# Editing a minibinder against an ArsR family regulator

The target is an ArsR family transcriptional regulator from Methylobacteriaceae, possibly a single domain of it. Its site combines exposed strand edges with a helical surface rich in hydrophobic side chains.

Target sequence: MRLTLDQFGDWIVDPIEIAIRLNMTELHLRFLMKLGLVTSRIEAGSGDDEGRSRVTIRTHQIAWQGVFDEAGDLLSERQL

Starting 79-residue minibinder: SWVVVDAREARELSEEQKETFAQLEPIFQRYREELEEAEEEDYEEIEAEAEAELEALIEENGWKTVDQSFRFKRKKKNQ

This is the structural model for those sequences.
């Protein structure tokens, strides 16, 4: 899994990869997103985390968090 | 340390909405089981049926939908 850039320079996370980590089908995740039942955020690192991004995805049952380097490669991840 | 750049918060549900939403879980579980047992040639049909059933439930219950994807700003922004 990695972050990729769209044509506007925004980060994209592959929902198939996220659904696997949330233990659900992509269809299930897509409908939770459509219903506004998924919390998501991206954070920028500073200090020792300079250049890194941290993505958090949360549903009612489980959350996932990944830390990515400046190139968008996954450095670490955990379920919450 | 970390600073939030972009976020989308899940909506808060009323007690009635929580009960209605819990009714979706058996539907998702049923389709998950169907996909696990199906041949790859049947996946699109199973997913289309699931999508149609779930869309009908959205319409019947008058649920609001949102336009969202896992696309995030890289720079801090204020509205």
């Amino acid at each position: 899994m990695r972050l990729t850039l769209d044509q506007f320079g925004d980060w994209i996370v592959d929902p198939i990869e996220i659904a696997i980590r949330l233990n659900m089908t992509e269809l299930h995740l897509r409908f939770l997103m459509k219903l506004g039942l998924v919390t998501s955020r991206i954070e920028a690192g500073s200090g020792d985390d300079e250049g890194r991004s941290r993505v958090t995805i949360r549903t009612h049952q489980i959350a996932w968090q990944g830390v990515f380097d400046e190139a968008g490669d996954l450095l670490s991840e955990r379920q919450l | 340390s970390w600073v939030v750049v972009d976020a989308r918060e899940a909506r808060e549900l009323s007690e009635e909405q929580k009960e209605t939403f819990a009714q979706l879980e058996p539907i998702f579980q049923r389709y998950r089981e169907e996909l696990e047992e199906a041949e790859e040639e049947d996946y699109e049909e199973i997913e289309a049926e699931a999508e149609a059933e779930l869309e009908a439930l959205i319409e019947e219950n008058g649920w609001k939908t949102v336009d969202q994807s896992f696309r995030f700003k890289r720079k801090k922004k204020n509205q």

Every structure and outcome here comes from computed models, and none is measured. Each step edits the baseline, the best binder so far.

## Step 1: p.Arg8Asp and p.Leu13Val

Binder Arg8 pairs backbones with target Ser40, and binder Leu13 rests on target Leu37. After these edits, how well does the binder bind?

Prediction: Probably less well than before. Asp8 keeps the backbone bond, but Val13 has no steady contact. Valine may be too short to reach, although the charge reversal could also matter.

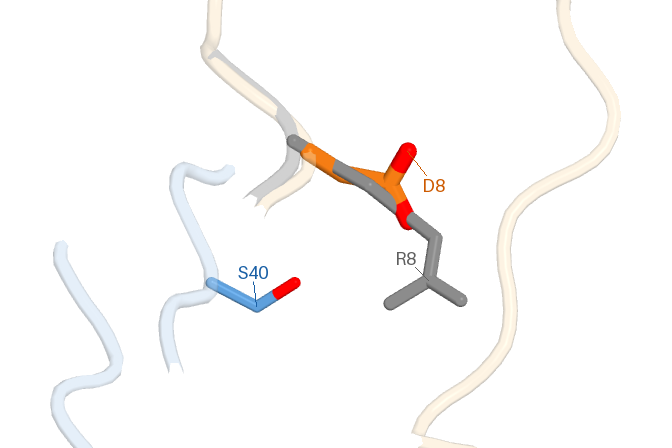
The p.Arg8Asp edit beside target Ser40, with the old side chain gray, the new one orange and the target blue. Dashes in these pictures mark polar contacts in a single prediction; the text goes by what most predictions agree on, which may be fewer bonds.

## Step 2: p.Val5Glu and p.Phe28Asn

Binder Val5 lies along target Ile42, Glu43 and Ala44, while binder Phe28, in the first helix, meets target His28 and Phe31. What is the expected affinity change?

Prediction: A decrease. Glu5 loses contact with target Glu43, perhaps through charge repulsion. Asn28 hydrogen-bonds to target Thr25 and His28 but leaves Phe31. Either polar replacement could be responsible.

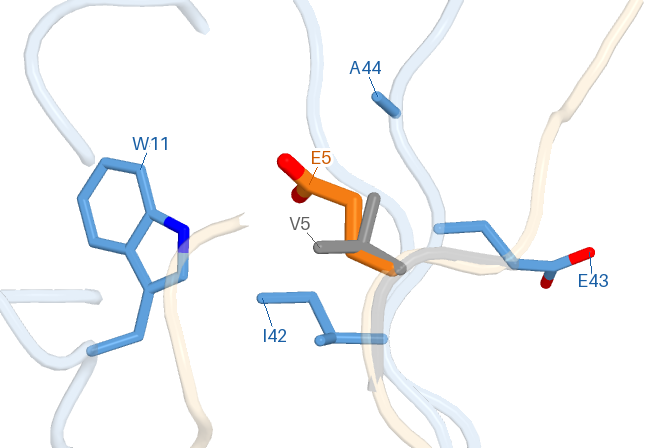
The p.Val5Glu edit with target Trp11, Ile42, Glu43 and Ala44.

## Step 3: p.Ser1Asn and p.Val4Arg

On the binder's first strand, Ser1 hydrogen-bonds to target Ser46 and Asp49, and Val4 touches target Glu43. Does this variant lose affinity?

Prediction: Yes, a loss is expected. Asn1 retains only its backbone bonds to target Ser46, and Arg4 sits close to target Arg41. Lost hydrogen bonds and neighboring positive charges are both plausible costs.

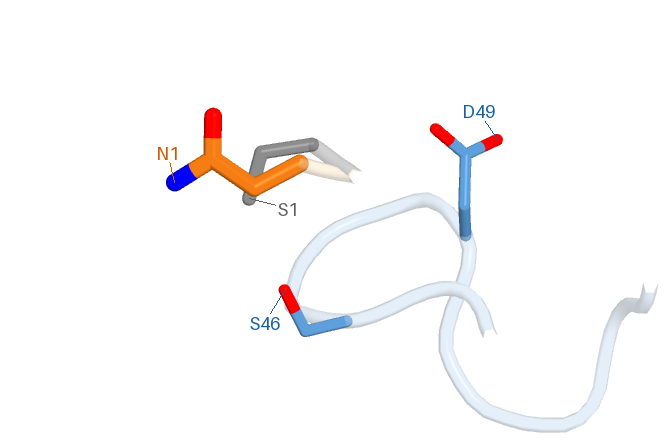
The p.Ser1Asn edit with target Ser46 and Asp49.

## Step 4: p.Val3Leu and p.Phe21Gln

Binder Val3 pairs backbones with target Ala44, and binder Phe21, in the first helix, covers target Leu32, Leu35 and Leu37. Are these edits likely to hurt the interaction?

Prediction: No, it probably stays about the same. Leu3 keeps the pairing, while Gln21 only grazes target Leu37 and His60. Binder Trp63 now reaches target Leu37, which may compensate. Neither edit is kept.

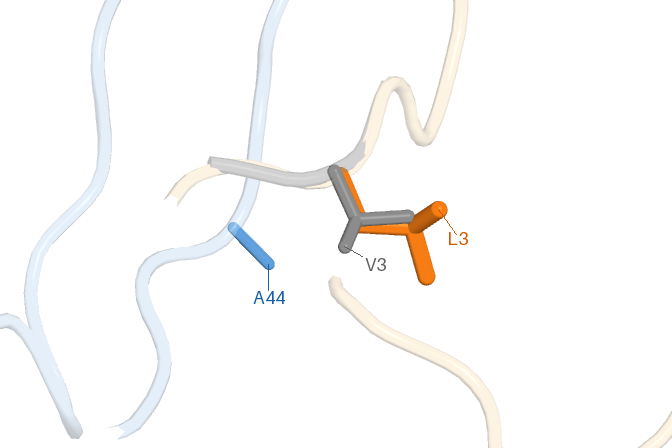
The p.Val3Leu edit with target Ala44.

## Step 5: p.Val4Trp and p.Phe72Arg

Binder Val4 touches target Glu43. Binder Phe72, in a loop, pairs backbones with target Trp11 and nestles among target Val13, Ser40, Arg41, Ile42 and Val55. How well does the edited binder bind?

Prediction: Probably far less well. Trp4 shifts to target Arg41, Arg72 merely brushes target Asp10 and Trp11, and binder positions 7 to 9 lose contacts. A charge likely suits the largely hydrophobic pocket poorly.

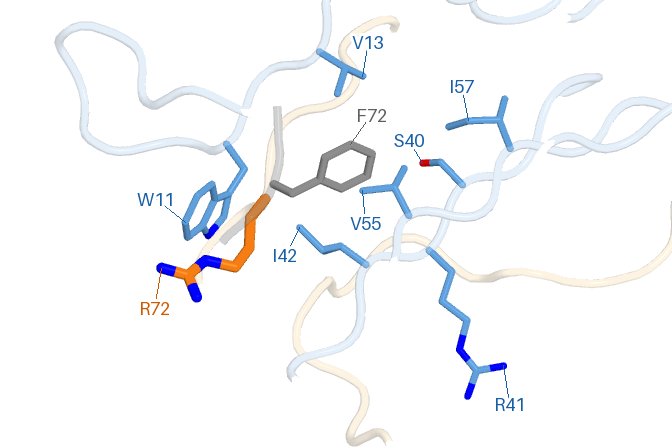
The p.Phe72Arg edit with target Trp11, Val13, Ile42 and Val55.

## Step 6: p.Val4His and p.Phe70Val

Binder Val4 touches target Glu43. Binder loop residue Phe70 pairs backbones with target Val13 and fills a target pocket of Val13, Pro15, Ile18, Leu29, Met33, Val38 and Ile57. What affinity change is expected?

Prediction: A large decrease. His4 moves to target Arg41, Val70 loses the backbone bond and makes only glancing contacts, and binder Ala10 loses contacts too. Valine is probably too small to anchor this loop.

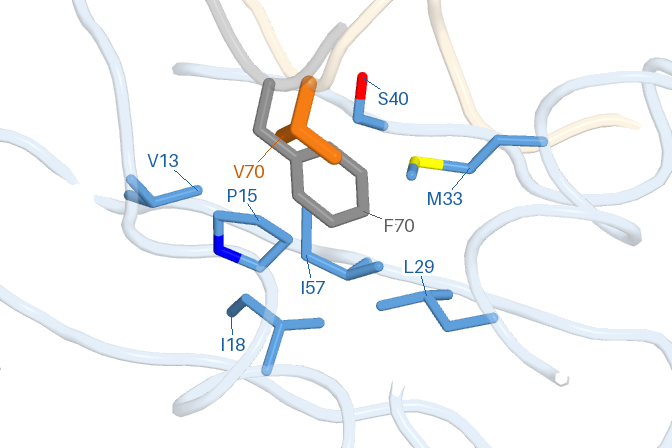
The p.Phe70Val edit with target Val13, Pro15, Ile18 and Met33.

## Step 7: p.Val3Thr and p.Val5Ile

Binder Val3 and Val5 pair backbones with target Ala44 and Ile42, respectively. Does this variant lose affinity?

Prediction: No, modelled affinity is roughly preserved. Both pairings survive, though Ile5 packs against target Ala44 alone. Threonine and isoleucine are beta-branched like valine, which probably suits the strand. The baseline stays unchanged.

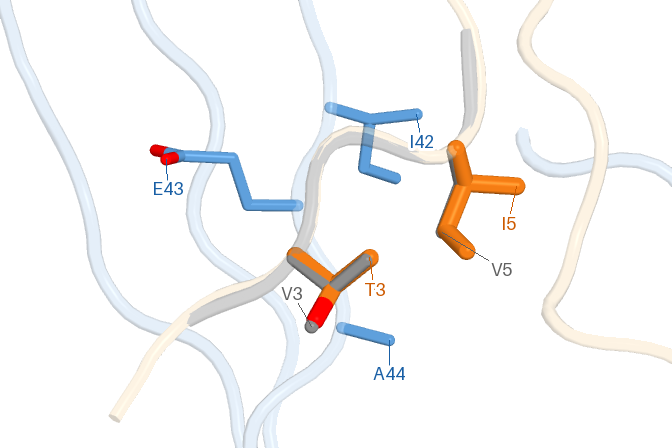
The p.Val5Ile and p.Val3Thr edits with target Ile42, Glu43 and Ala44.

## Step 8: p.Arg8Tyr and p.Phe28Ala

Binder Arg8 pairs backbones with target Ser40, and binder Phe28 leans on target His28 and Phe31. Is this pair of edits likely to hurt the interaction?

Prediction: No, it should help, and both edits enter the baseline. Tyr8 keeps the pairing and adds contact with target Gly36, while Ala28 still touches target His28. Binder Glu25 gains a hydrogen bond to that histidine, and binder Leu54 reaches target Leu27. The tyrosine's added surface, or helices settling around the smaller alanine, could explain the gain.

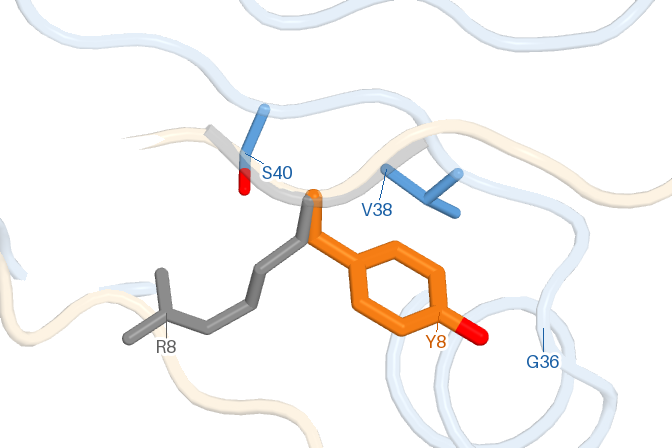
The p.Arg8Tyr edit with target Gly36, Val38 and Ser40.

## Step 9: p.Val5Ile and p.Asp6Pro

Binder Val5 and Asp6 both form backbone hydrogen bonds with target Ile42. After these edits, how well does the binder bind?

Prediction: Probably less well. Ile5 stays paired, but Pro6 makes no lasting contact, and binder Tyr8 loses target Gly36 and Ser40. Since Ile5 is tolerated in step 7, suspicion falls on proline, which lacks the amide hydrogen used in strand pairing.

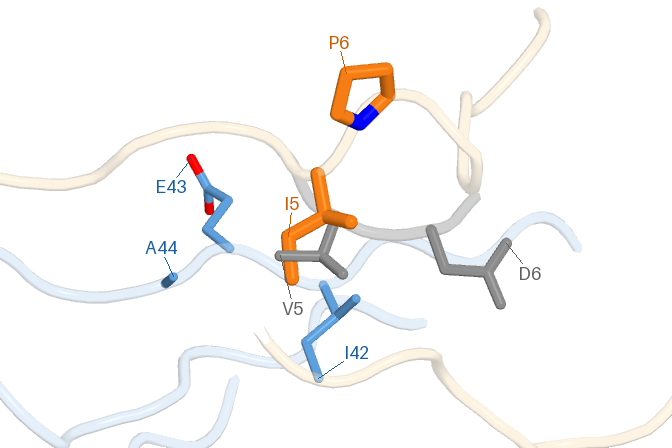
The p.Val5Ile and p.Asp6Pro edits with target Ile42, Glu43 and Ala44.

## Step 10: p.Arg32His and p.Val66His

Binder Arg32, in the first helix, hydrogen-bonds to target Asn23 and touches target Thr25. Binder loop residue Val66 pairs backbones with target Lys34. How is affinity expected to change?

Prediction: It decreases. His32 keeps only the contact with target Thr25, while His66 adds target Leu35 and Gly36. The shorter side chain at position 32 probably cannot reach the asparagine, and the added packing does not appear to compensate.

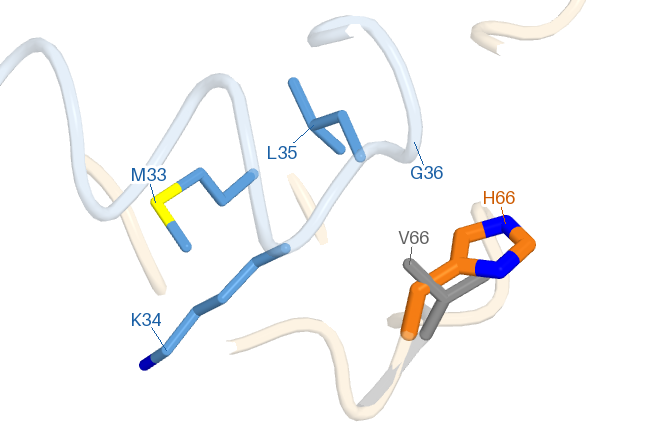
The p.Val66His edit with target Met33, Lys34, Leu35 and Gly36.

## Step 11: p.Ala7Glu and p.Phe70Leu

Binder Ala7, on the strand, touches target Arg41, and binder Phe70 occupies the hydrophobic pocket around target Val13. Does this variant lose affinity?

Prediction: No, it is expected to gain affinity, and both edits join the baseline. Glu7 forms a salt bridge with target Arg41. Leu70 touches less of the pocket but keeps the backbone bond and packing with target Val13, Pro15, Ile18 and Met33. The charge pair may supply the gain while leucine fills enough space, but neither edit is tested alone.

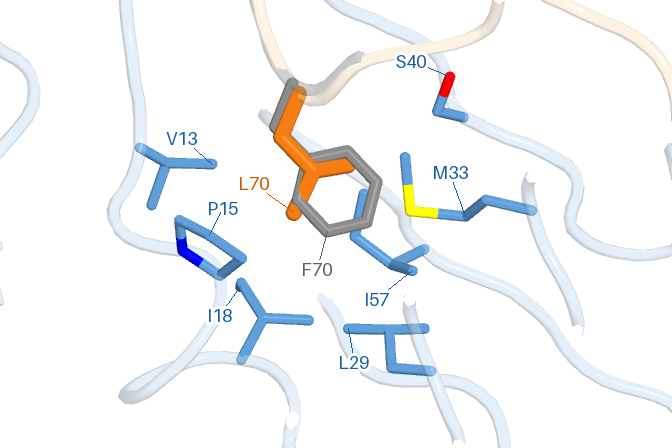
The p.Phe70Leu edit with target Val13, Pro15, Ile18 and Met33.

## Step 12: p.Asp6Glu and p.Phe72His

Binder Asp6 pairs backbones with target Ile42, and binder Phe72 sits against target Ser40, Arg41, Ile42 and Val55. Are these edits likely to hurt the interaction?

Prediction: Yes, probably severely. Both backbone pairings persist. His72 hydrogen-bonds to target Ser40 but loses target Arg41 and Val55, suggesting that a polar ring replaces hydrophobic packing poorly. Glu6 may contribute too.

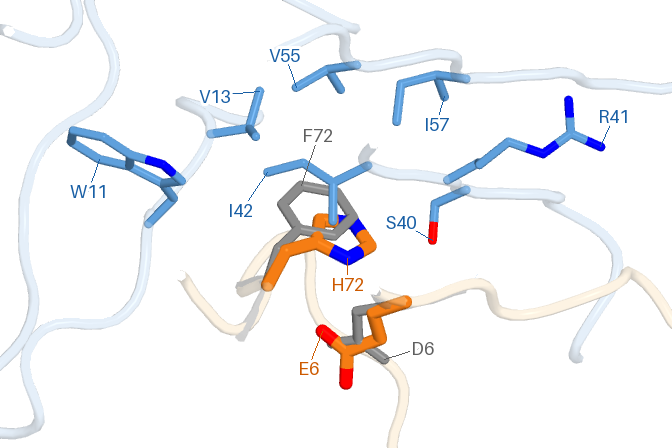
The p.Phe72His and p.Asp6Glu edits with target Ser40, Arg41, Ile42 and Val55.

## Step 13: p.Val5Gln and p.Leu54Pro

Binder Val5 contacts target Ile42 and Ala44, and binder Leu54, in the second helix, lies against target Leu27 and Phe31. How well does this variant bind?

Prediction: Probably far less well. Gln5 keeps the same contacts, but Pro54 loses target Leu27, and binder Glu51 and Glu55 come away from target Phe31. Proline likely distorts the helix that carries them.

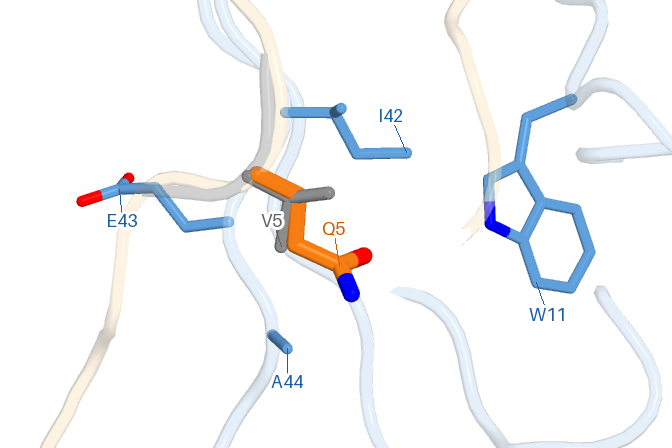
The p.Val5Gln edit with target Trp11, Ile42, Glu43 and Ala44.

## Step 14: p.Asp6Thr and p.Glu7Ala

Binder Asp6 pairs backbones with target Ile42, and binder Glu7 forms the salt bridge to target Arg41. What is the expected affinity change?

Prediction: A large decrease. Thr6 stays paired, and Ala7 still touches target Arg41, but the salt bridge disappears and binder Val4 leaves that arginine. This supports a role for the charge pair, though Asp6 may matter in ways its contacts do not show.

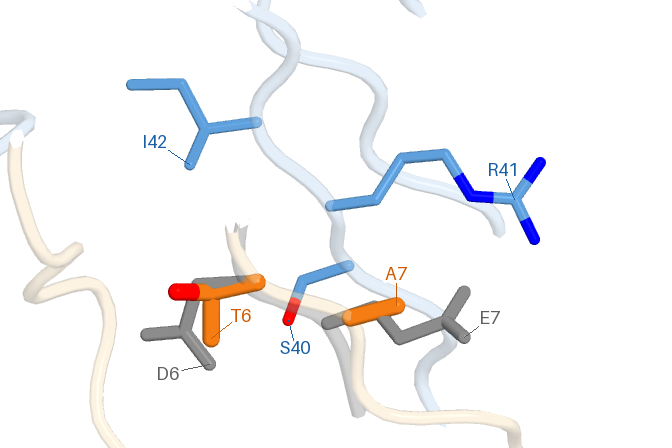
The p.Asp6Thr and p.Glu7Ala edits with target Ser40, Arg41 and Ile42.

## Step 15: p.Glu9Pro and p.Phe72His

Binder loop residue Glu9 only skims target Thr39, while binder Phe72 fills the pocket beside target Ile42 and Val55. Does this variant lose affinity?

Prediction: Yes, a large loss is expected. Pro9 makes faint contacts, and binder Ala10 loses target Leu37 and Val38. His72 again trades packing for a hydrogen bond to target Ser40. The repeat points toward histidine, though proline may also disturb its own loop.

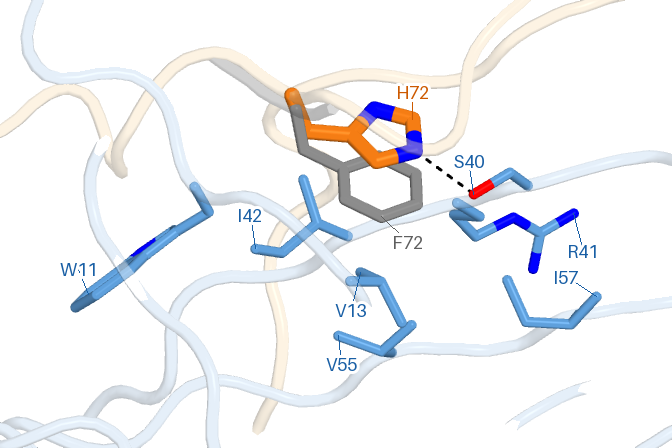
The p.Phe72His edit with target Ser40, Arg41, Ile42 and Val55.

## Step 16: p.Val4Leu and p.Glu55Leu

Binder Val4 touches target Arg41 and Glu43. Binder Glu55, in the second helix, meets target Phe31 and forms a salt bridge with target Lys34. Are these edits likely to hurt the interaction?

Prediction: No, it probably stays about the same. Leu4 retains target Arg41, and Leu55 retains target Phe31. The lost salt bridge may be worth little, or new packing elsewhere may offset it. Neither edit is kept.

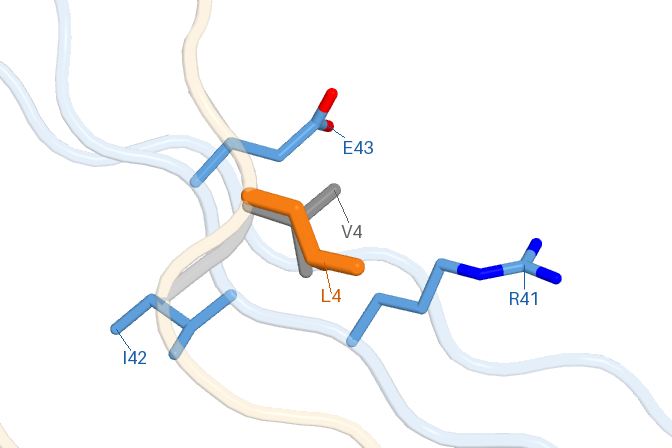
The p.Val4Leu edit with target Arg41, Ile42 and Glu43.

## The resulting design

The best design overall comes from step 11 and carries p.Ala7Glu, p.Arg8Tyr, p.Phe28Ala and p.Phe70Leu. It is predicted to bind better than the starting design, with a confidently modelled interface.

Final sequence: SWVVVDEYEARELSEEQKETFAQLEPIAQRYREELEEAEEEDYEEIEAEAEAELEALIEENGWKTVDQSLRFKRKKKNQ

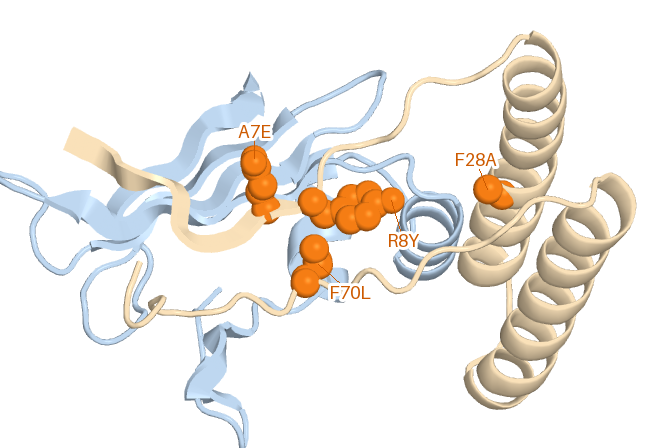
The final complex, with the target pale blue, the binder pale orange and side chains that differ from the start as orange spheres.

## What this target wants from a binder

The predictions favor an unbroken binder strand at positions 1 to 8, paired along target Ser40 to Ser46, with Trp2 packing broadly. They favor keeping binder Asp6, placing glutamate at 7 opposite target Arg41, and combining tyrosine at 8 with a small alanine at 28. In the binder's far loop, they favor two hydrophobic anchors: leucine or phenylalanine at 70, and phenylalanine at 72. Binder Leu13, Arg32 and Leu54 also appear worth keeping, while positions 3, 21 and 55 tolerate the replacements tried.

Because the edits come in pairs, each individual preference is an inference. With that limit, the predictions argue against proline in the paired strand or second helix, a positive charge at 4 or a negative one at 5 near like charges on the target, a side chain as small as valine at 70, and a polar or charged one at 72.